The target is a kinase inhibitor, with this sequence: MKKVIVLAAVIFVAANYISAKETGGGDMEITSPTFKHNEYIPAKYTCEGQDINPELVITGVPEGSKSLALIMDDPDAPIGVWVHWVVFDIPIVSRIAENSVPGKLGITNSGKKDYHGPCPPSGVHHYFFKIYALDAQLNLKEGITKGQLEKAMQGHIVAQAELLGLYKRK

The starting design was a 66-residue minibinder: GLKELMAYMEQAPDLMNYGYNYFVEDPELAEKEDLEEFMRMMKKLLKIIEEKYKEVEEEIKTGKLN

Modelled complex:
Amino acid sequence: MKKVIVLAAVIFVAANYISAKETGGGDMEITSPTFKHNEYIPAKYTCEGQDINPELVITGVPEGSKSLALIMDDPDAPIGVWVHWVVFDIPIVSRIAENSVPGKLGITNSGKKDYHGPCPPSGVHHYFFKIYALDAQLNLKEGITKGQLEKAMQGHIVAQAELLGLYKRK
Amino acid sequence: GLKELMAYMEQAPDLMNYGYNYFVEDPELAEKEDLEEFMRMMKKLLKIIEEKYKEVEEEIKTGKLN
């Protein structure tokens, strides 16, 4: 009985390890050539500059992925999480160009669908560029919220990663 | 200070624009959960603006405007 229990535990641990590795979630990365993770976003990409999206580089997207989705938000906003950019049905690409529309656009908390750059009312805020690899195209209407996109992604996410930028207004 | 008060006041038009464009202009997308969150965000913003306004009033009274 002890040998059977130990063997079952080893099989269970190995199965969980293989399953986690098979998803590939830990290998996907999102970076920018214009700022490093946990560093300041250049003013160019903020309300104090041109208010355009930075270039983003995506690596480690799992084979078999069908689309990407991107959500940029600020959880430090005192009135609630402020949504800055919602993009879905992005083709599988390794690069999102500066000042571009890489997919279909959802609505931001500014009331527009365009990238809305960092514009914190006070202090240093954390801005998360969250990228998701999906096993499907969502084919949703433009103008959806972050919450609607997150609901639609449930059960379709095969990997995700995030890039953290900081900003404080002058 | 006054700079901070003005920065929070700048968020009001953006949030109102969100409310208009999501609930008025495209009502078929509107969901009850999103409306409730919008109302919470507006309520918090108004409270913060009121708090910052009172801080500026006190700074004026004491000559310590920041």

Every structure here is a model of the target and binder together, and every outcome is a prediction rather than a measurement.

## Mutant 1: Q11M + K44P

In the binder, Q11 on helix 1 only grazed the target's I79, W82 and P121, while K44 on helix 2 rested against I79. The mutant ranked worse, so the starting design remained the baseline. M11 packed against all three target residues, and P44 still reached I79. Proline probably strained helix 2, which could have masked any benefit from methionine.

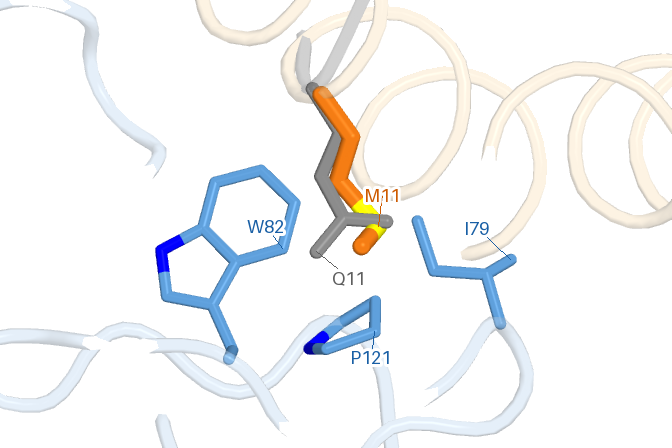
Q11M beside target I79, W82 and P121, with the old side chain gray, the new one orange and target residues blue. Dashes in these pictures mark polar contacts in a single prediction; only those that persist from model to model count as bonds in the text.

## Mutant 2: D14N + D34L + I48L

D14 lay against target W82 and S110, D34 hydrogen-bonded to target T145, and I48 touched target P78. Computed binding went down sharply. The binder could not be placed reliably, so there were no new contacts to interpret. Leucine cannot make the side-chain hydrogen bond of D34, which may have contributed.

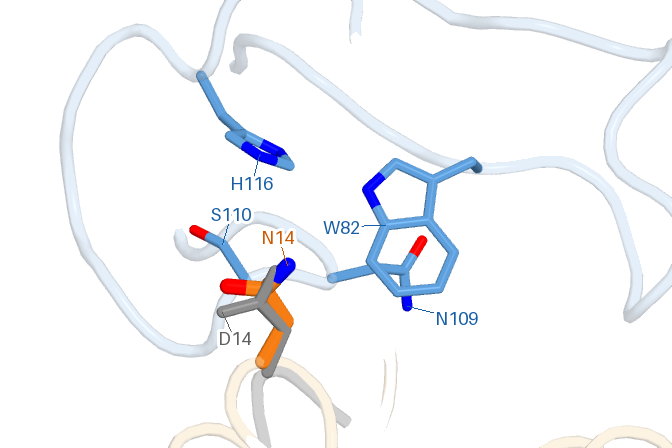
D14N with target W82, N109, S110 and H116.

## Mutant 3: Q11M + D14W + Y18F

All three sites were on helix 1. Q11 made only glancing contact, D14 sat on target W82 and S110, and Y18 covered target I107, N109 and G111. This combination ranked better and became the baseline.

M11 settled against the target's I79, W82 and P121, and W14 extended its position's contacts to H116 and C119. F18 exchanged G111 for T145. Burying more nonpolar surface plausibly outweighed a lost salt bridge between binder D26 and target K141, though no single mutation can take the credit.

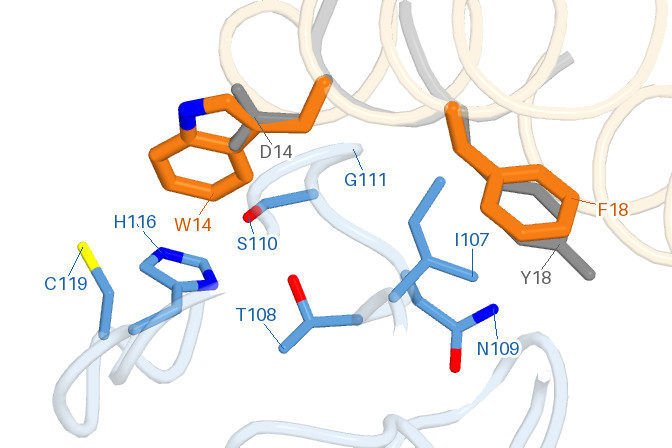
Y18F and D14W with target I107 through G111, H116 and C119.

## Mutant 4: F18W + L29F + E31R

F18 touched target I107, N109 and T145. In the binder's loop, L29 leaned on target K141 and G143, and both its backbone and E31 hydrogen-bonded to target Q148. The mutant was predicted to bind more weakly. W18 traded T145 for G111, F29 kept only K141, and R31 merely rested against Q148. Losing both loop hydrogen bonds is a plausible cause.

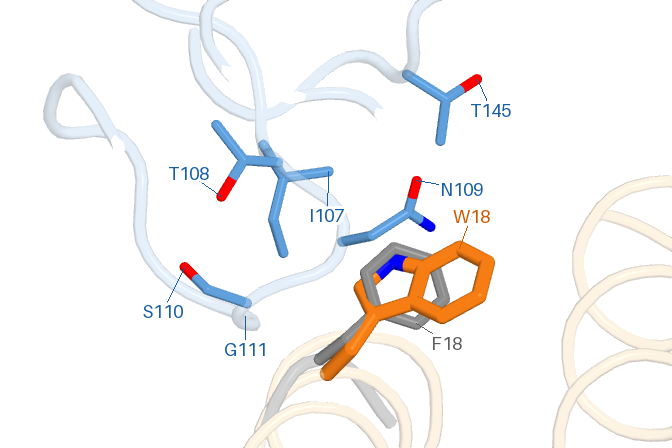
F18W with target I107 through G111 and T145.

## Mutant 5: Y8F + E10Q + F18P

On helix 1, Y8 contacted target P78 and P121 and hydrogen-bonded to S122, E10 paired with target R169, and F18 covered the target's I107 patch. The result ranked far worse, with no dependable binding geometry. Proline likely disrupted the helix while removing a packing ring, and the other mutations gave up a hydroxyl and a charge.

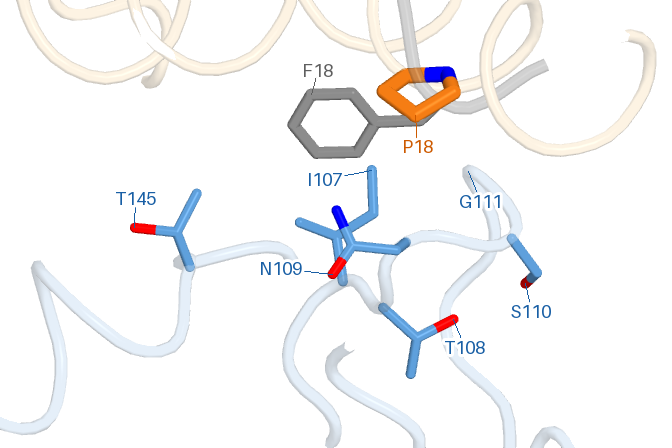
F18P with target I107 through G111 and T145.

## Mutant 6: L15V + F18H + I48D

These nonpolar binder residues met different parts of the target: L15 at W82, F18 around I107, and I48 at P78. Computed binding dropped steeply. V15 still touched W82, and H18 added a hydrogen bond to the target's T108 backbone, but D48 scarcely reached P78. Placing a short, charged side chain beside a nonpolar patch was probably costly.

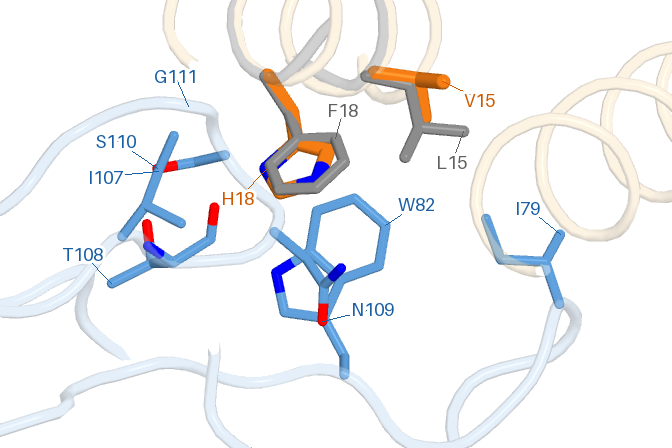
F18H and L15V with target I79, W82 and I107 through G111.

## Mutant 7: E10W + D26G + I48F

E10 and the loop residue D26 formed salt bridges with target R169 and K113, respectively, and I48 sat against target P78. Much weaker binding was predicted. The model gave no trustworthy arrangement of the complex. Removing both charge pairs is one possible reason, and crowding by the ring at position 48 is another.

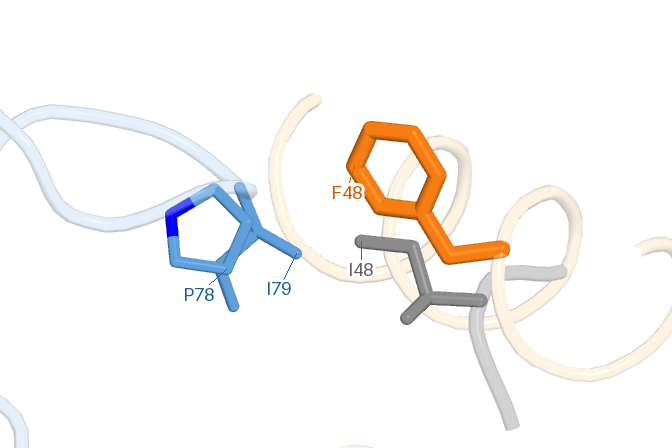
I48F beside target P78 and I79.

## Mutant 8: A7G + L15M + I48L

The binder's A7, L15 and I48 rested on target P121, W82 and P78, respectively. This mutant ranked about the same and was not carried forward. G7 nearly lost P121, but M15 and L48 kept their partners. Similar-sized nonpolar residues therefore seemed acceptable at 15 and 48, making I48L an unlikely sole cause of the drop in mutant 2.

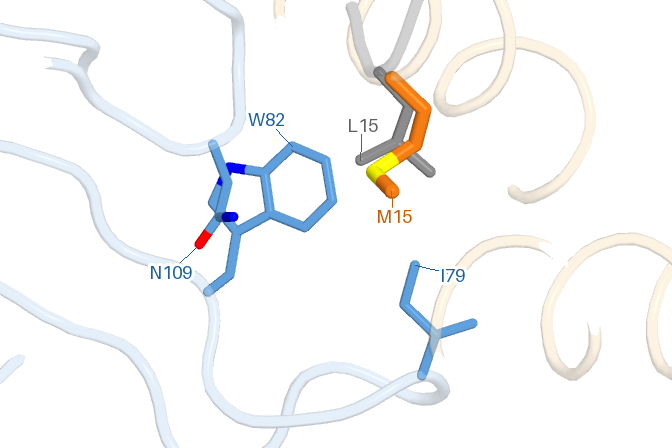
L15M with target I79, W82 and N109.

## Mutant 9: E4K + L15G + Y22S

Along helix 1, E4 hydrogen-bonded to target S122, L15 touched target W82, and Y22 lay on target I107 and T145 while bonding to Q148. Computed binding went down substantially. All three replacements made only faint contact. Glycine left no side chain to cover W82 and may also have loosened the helix.

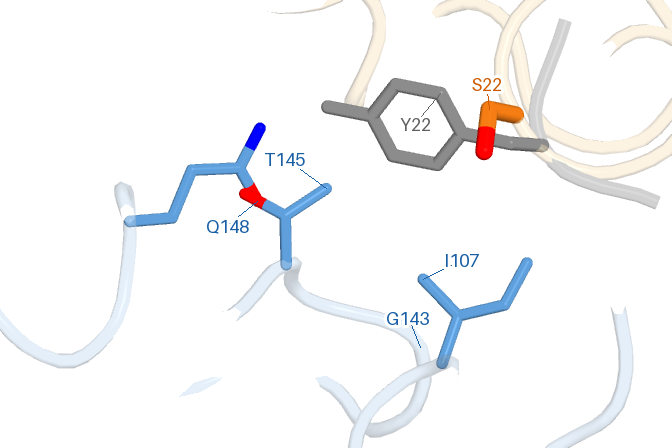
Y22S with target I107, G143, T145 and Q148.

## Mutant 10: F18L + I48W

F18 spanned target I107, N109 and T145, and I48 met target P78. The pair ranked worse. L18 contacted I107 and G111, while W48 kept P78 and hydrogen-bonded to its backbone. That bond evidently did not offset the cost, which may have come from losing the ring at 18 or accommodating extra bulk at 48.

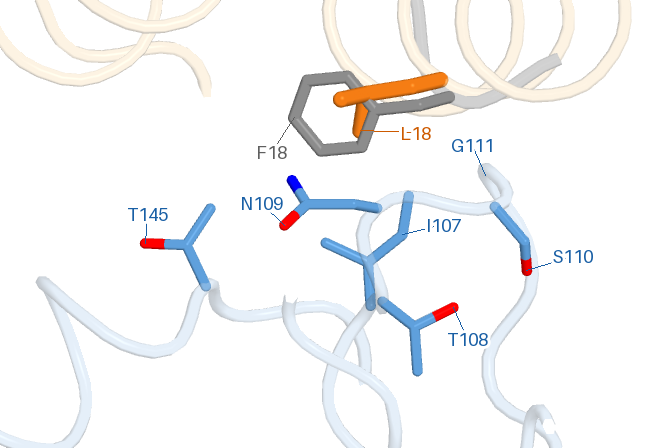
F18L with target I107 through G111 and T145.

## Mutant 11: Y22L + K47A

Y22 packed against target I107 and T145 and hydrogen-bonded to Q148, whereas K47 on helix 2 had no lasting target contact. The mutant was predicted to bind more tightly, and both mutations joined the baseline.

L22 only brushed the target and A47 made no steady contact, but binder D34 gained a hydrogen bond to Q148. That bond also appeared in mutant 9, so the contacts do not readily explain the gain. Leucine and alanine both favor helices and may have stabilized the binder.

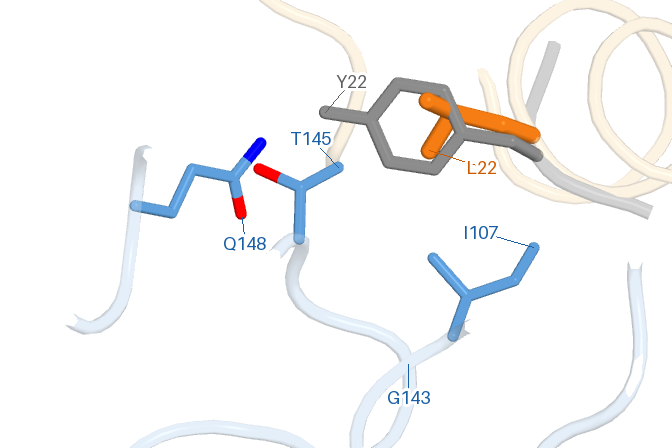
Y22L with target I107, G143, T145 and Q148.

## Mutant 12: Y8Q + L45F + I48T

Y8 bridged target P78 and P121 and bonded to S122, while L45 and I48 covered target I79 and P78. Against the new baseline, this ranked far worse. Q8 retained only P121, F45 stayed on I79, and T48 lost P78. Stripping nonpolar cover from P78 on both helices likely mattered.

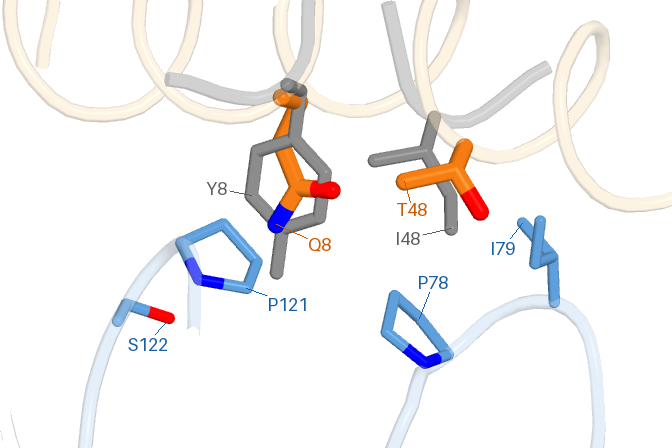
Y8Q and I48T with target P78, I79, P121 and S122.

## Mutant 13: L22P + A30M + L45Q

L22 skimmed target I107, G143 and T145, A30 in the loop had no regular partner, and L45 contacted target I79. Computed binding fell a long way, and no reliable complex emerged. Although position 22 made little contact, proline there could have distorted helix 1. Glutamine was also a less natural match for nonpolar I79.

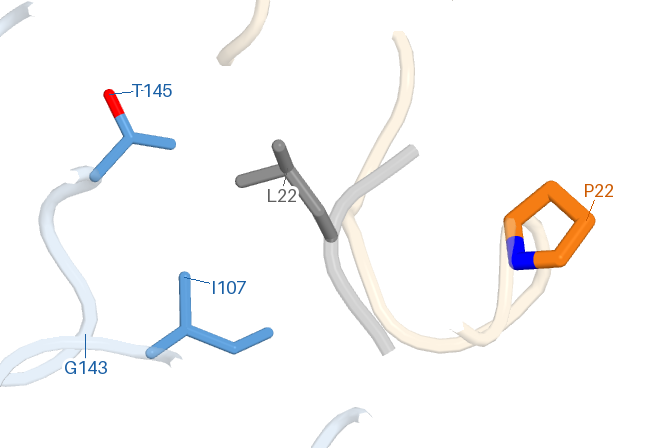
L22P laid onto the earlier design's pose, with target I107, G143 and T145.

## Mutant 14: Y8F + L45E

Y8 touched target P78 and P121 and hydrogen-bonded to S122, and L45 sat on target I79. Predicted binding weakened. F8 kept both prolines without the hydrogen bond, and E45 still reached I79. Mutant 8 had lost the same bond with little net effect, so the charge beside I79 seems the likelier problem.

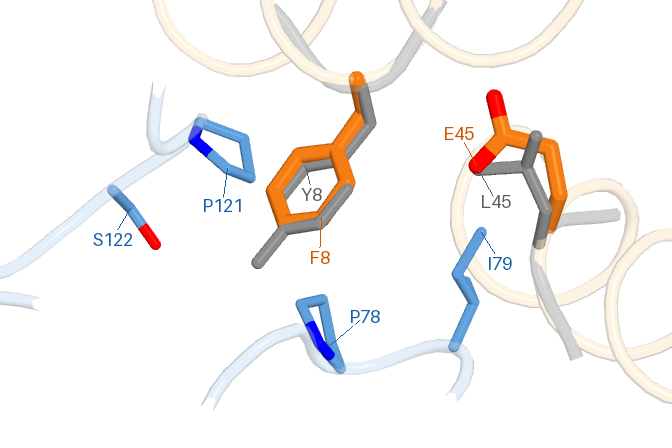
Y8F and L45E with target P78, I79, P121 and S122.

## Mutant 15: Y8K + N21F + A30R

Y8 covered target P78 and P121, N21 hydrogen-bonded to the target's G111 backbone, and A30 had no steady partner. The mutant ranked much worse. K8 hardly reached the prolines, F21 exchanged the hydrogen bond for packing against target I107, K113 and G143, and R30 stayed unengaged. Binder L15 also lost target W82. The new packing apparently could not replace those anchors.

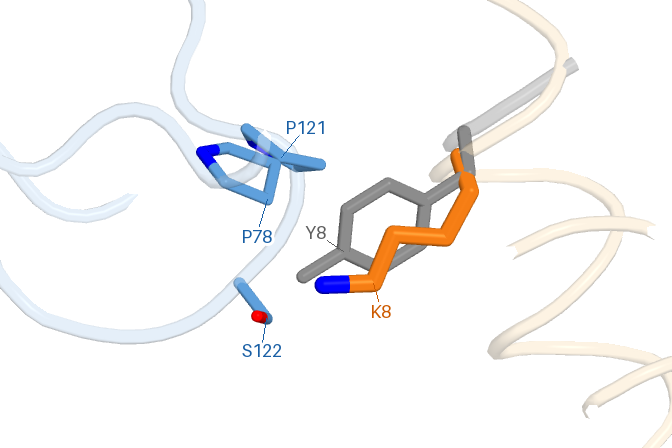
Y8K with target P78, P121 and S122.

## Mutant 16: N17S + D34L

N17 bonded to the target's S110 backbone and touched G111, while D34 bonded to target T145 and Q148. Computed binding went down. The shorter S17 made only slight contact, and L34 lay against T145 without either bond. Binder E31 also lost its salt bridge to target K151. These sites seem to need polar groups with enough reach.

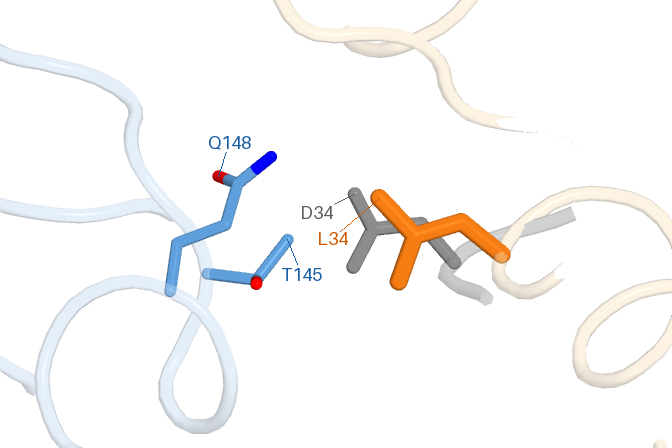
D34L beside target T145 and Q148.

## Mutant 17: P13G + M39I + M41K

P13 on helix 1 and M39 on helix 2 had no consistent target contacts, while M41 packed against target I79 and W82. This mutant ranked better, and all three mutations entered the baseline.

K41 kept I79 and hydrogen-bonded to target N109 and the V81 backbone. Lysine suits such a boundary because its carbon chain can pack while its amine reaches polar groups. G13 and I39 remained off the interface, but removing a helical proline may also have helped, so the credit cannot be divided.

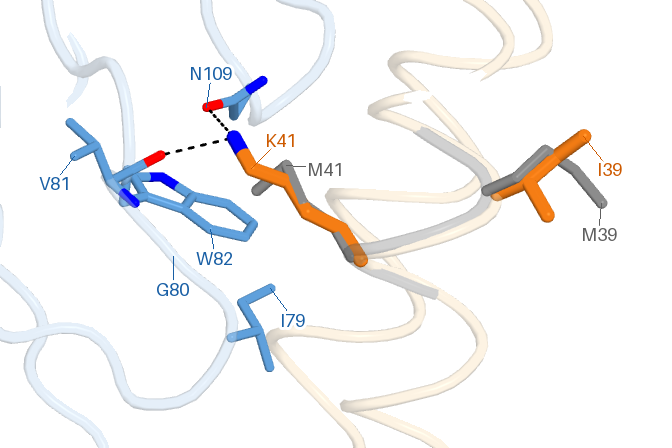
M41K and M39I with target I79 through W82 and N109.

## Mutant 18: L15R + D34E

L15 rested on target W82, and D34 hydrogen-bonded to target T145 and Q148. The mutant was predicted to bind far more weakly. R15 touched target I79 and W82, and E34 preserved both bonds, although binder E4 lost target S122 and binder M11 lost I79. The contacts only partly explain so large a drop. Burying arginine's charge in a nonpolar patch may account for more of it.

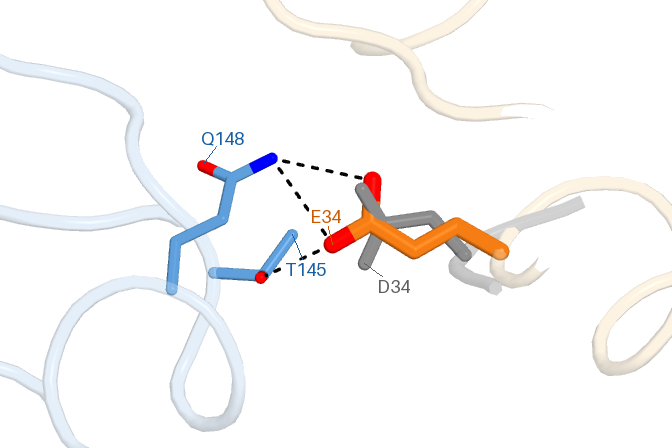
D34E beside target T145 and Q148.

## The final design and what the target favors

Mutant 17 was the best overall and ranked far better than the start. It carried Q11M + P13G + D14W + Y18F + Y22L + M39I + M41K + K47A.

Final sequence: GLKELMAYMEMAGWLMNFGYNLFVEDPELAEKEDLEEFIRKMKKLLAIIEEKYKEVEEEIKTGKLN

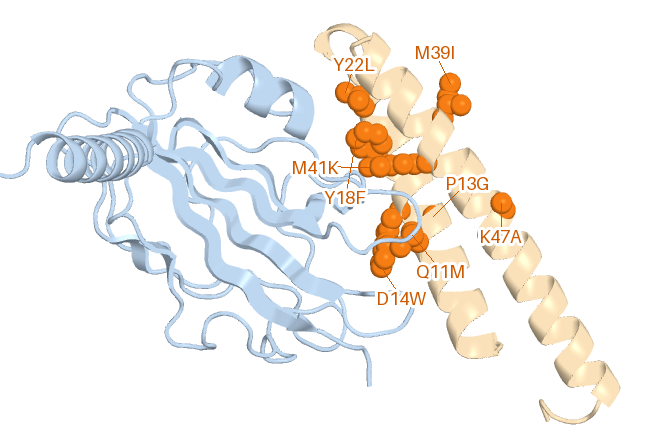
The final complex, with the target pale blue, the binder pale orange and side chains that differ from the start as orange spheres.

The predictions favored broad nonpolar cover of the target's P78, I79, W82 and P121. The binder supplied it with aromatic rings at 8 and 14, methionine at 11, and medium-sized aliphatic side chains at 15, 45 and 48. Phenylalanine at 18 extended that surface to target I107 and N109.

Around this core, the predictions favored well-placed polar groups on the binder: N17 and N21 for the target's S110 and G111 backbone, D34 for T145 and Q148, E10 for R169, and K41 for V81 and N109.

Because the mutations came in groups, these preferences are inferences. They point to avoiding new prolines in the helices, charges at binder positions 15, 45 and 48, loss of the rings at 8 and 18, and nonpolar replacements for the hydrogen-bonding residues at 21 and 34.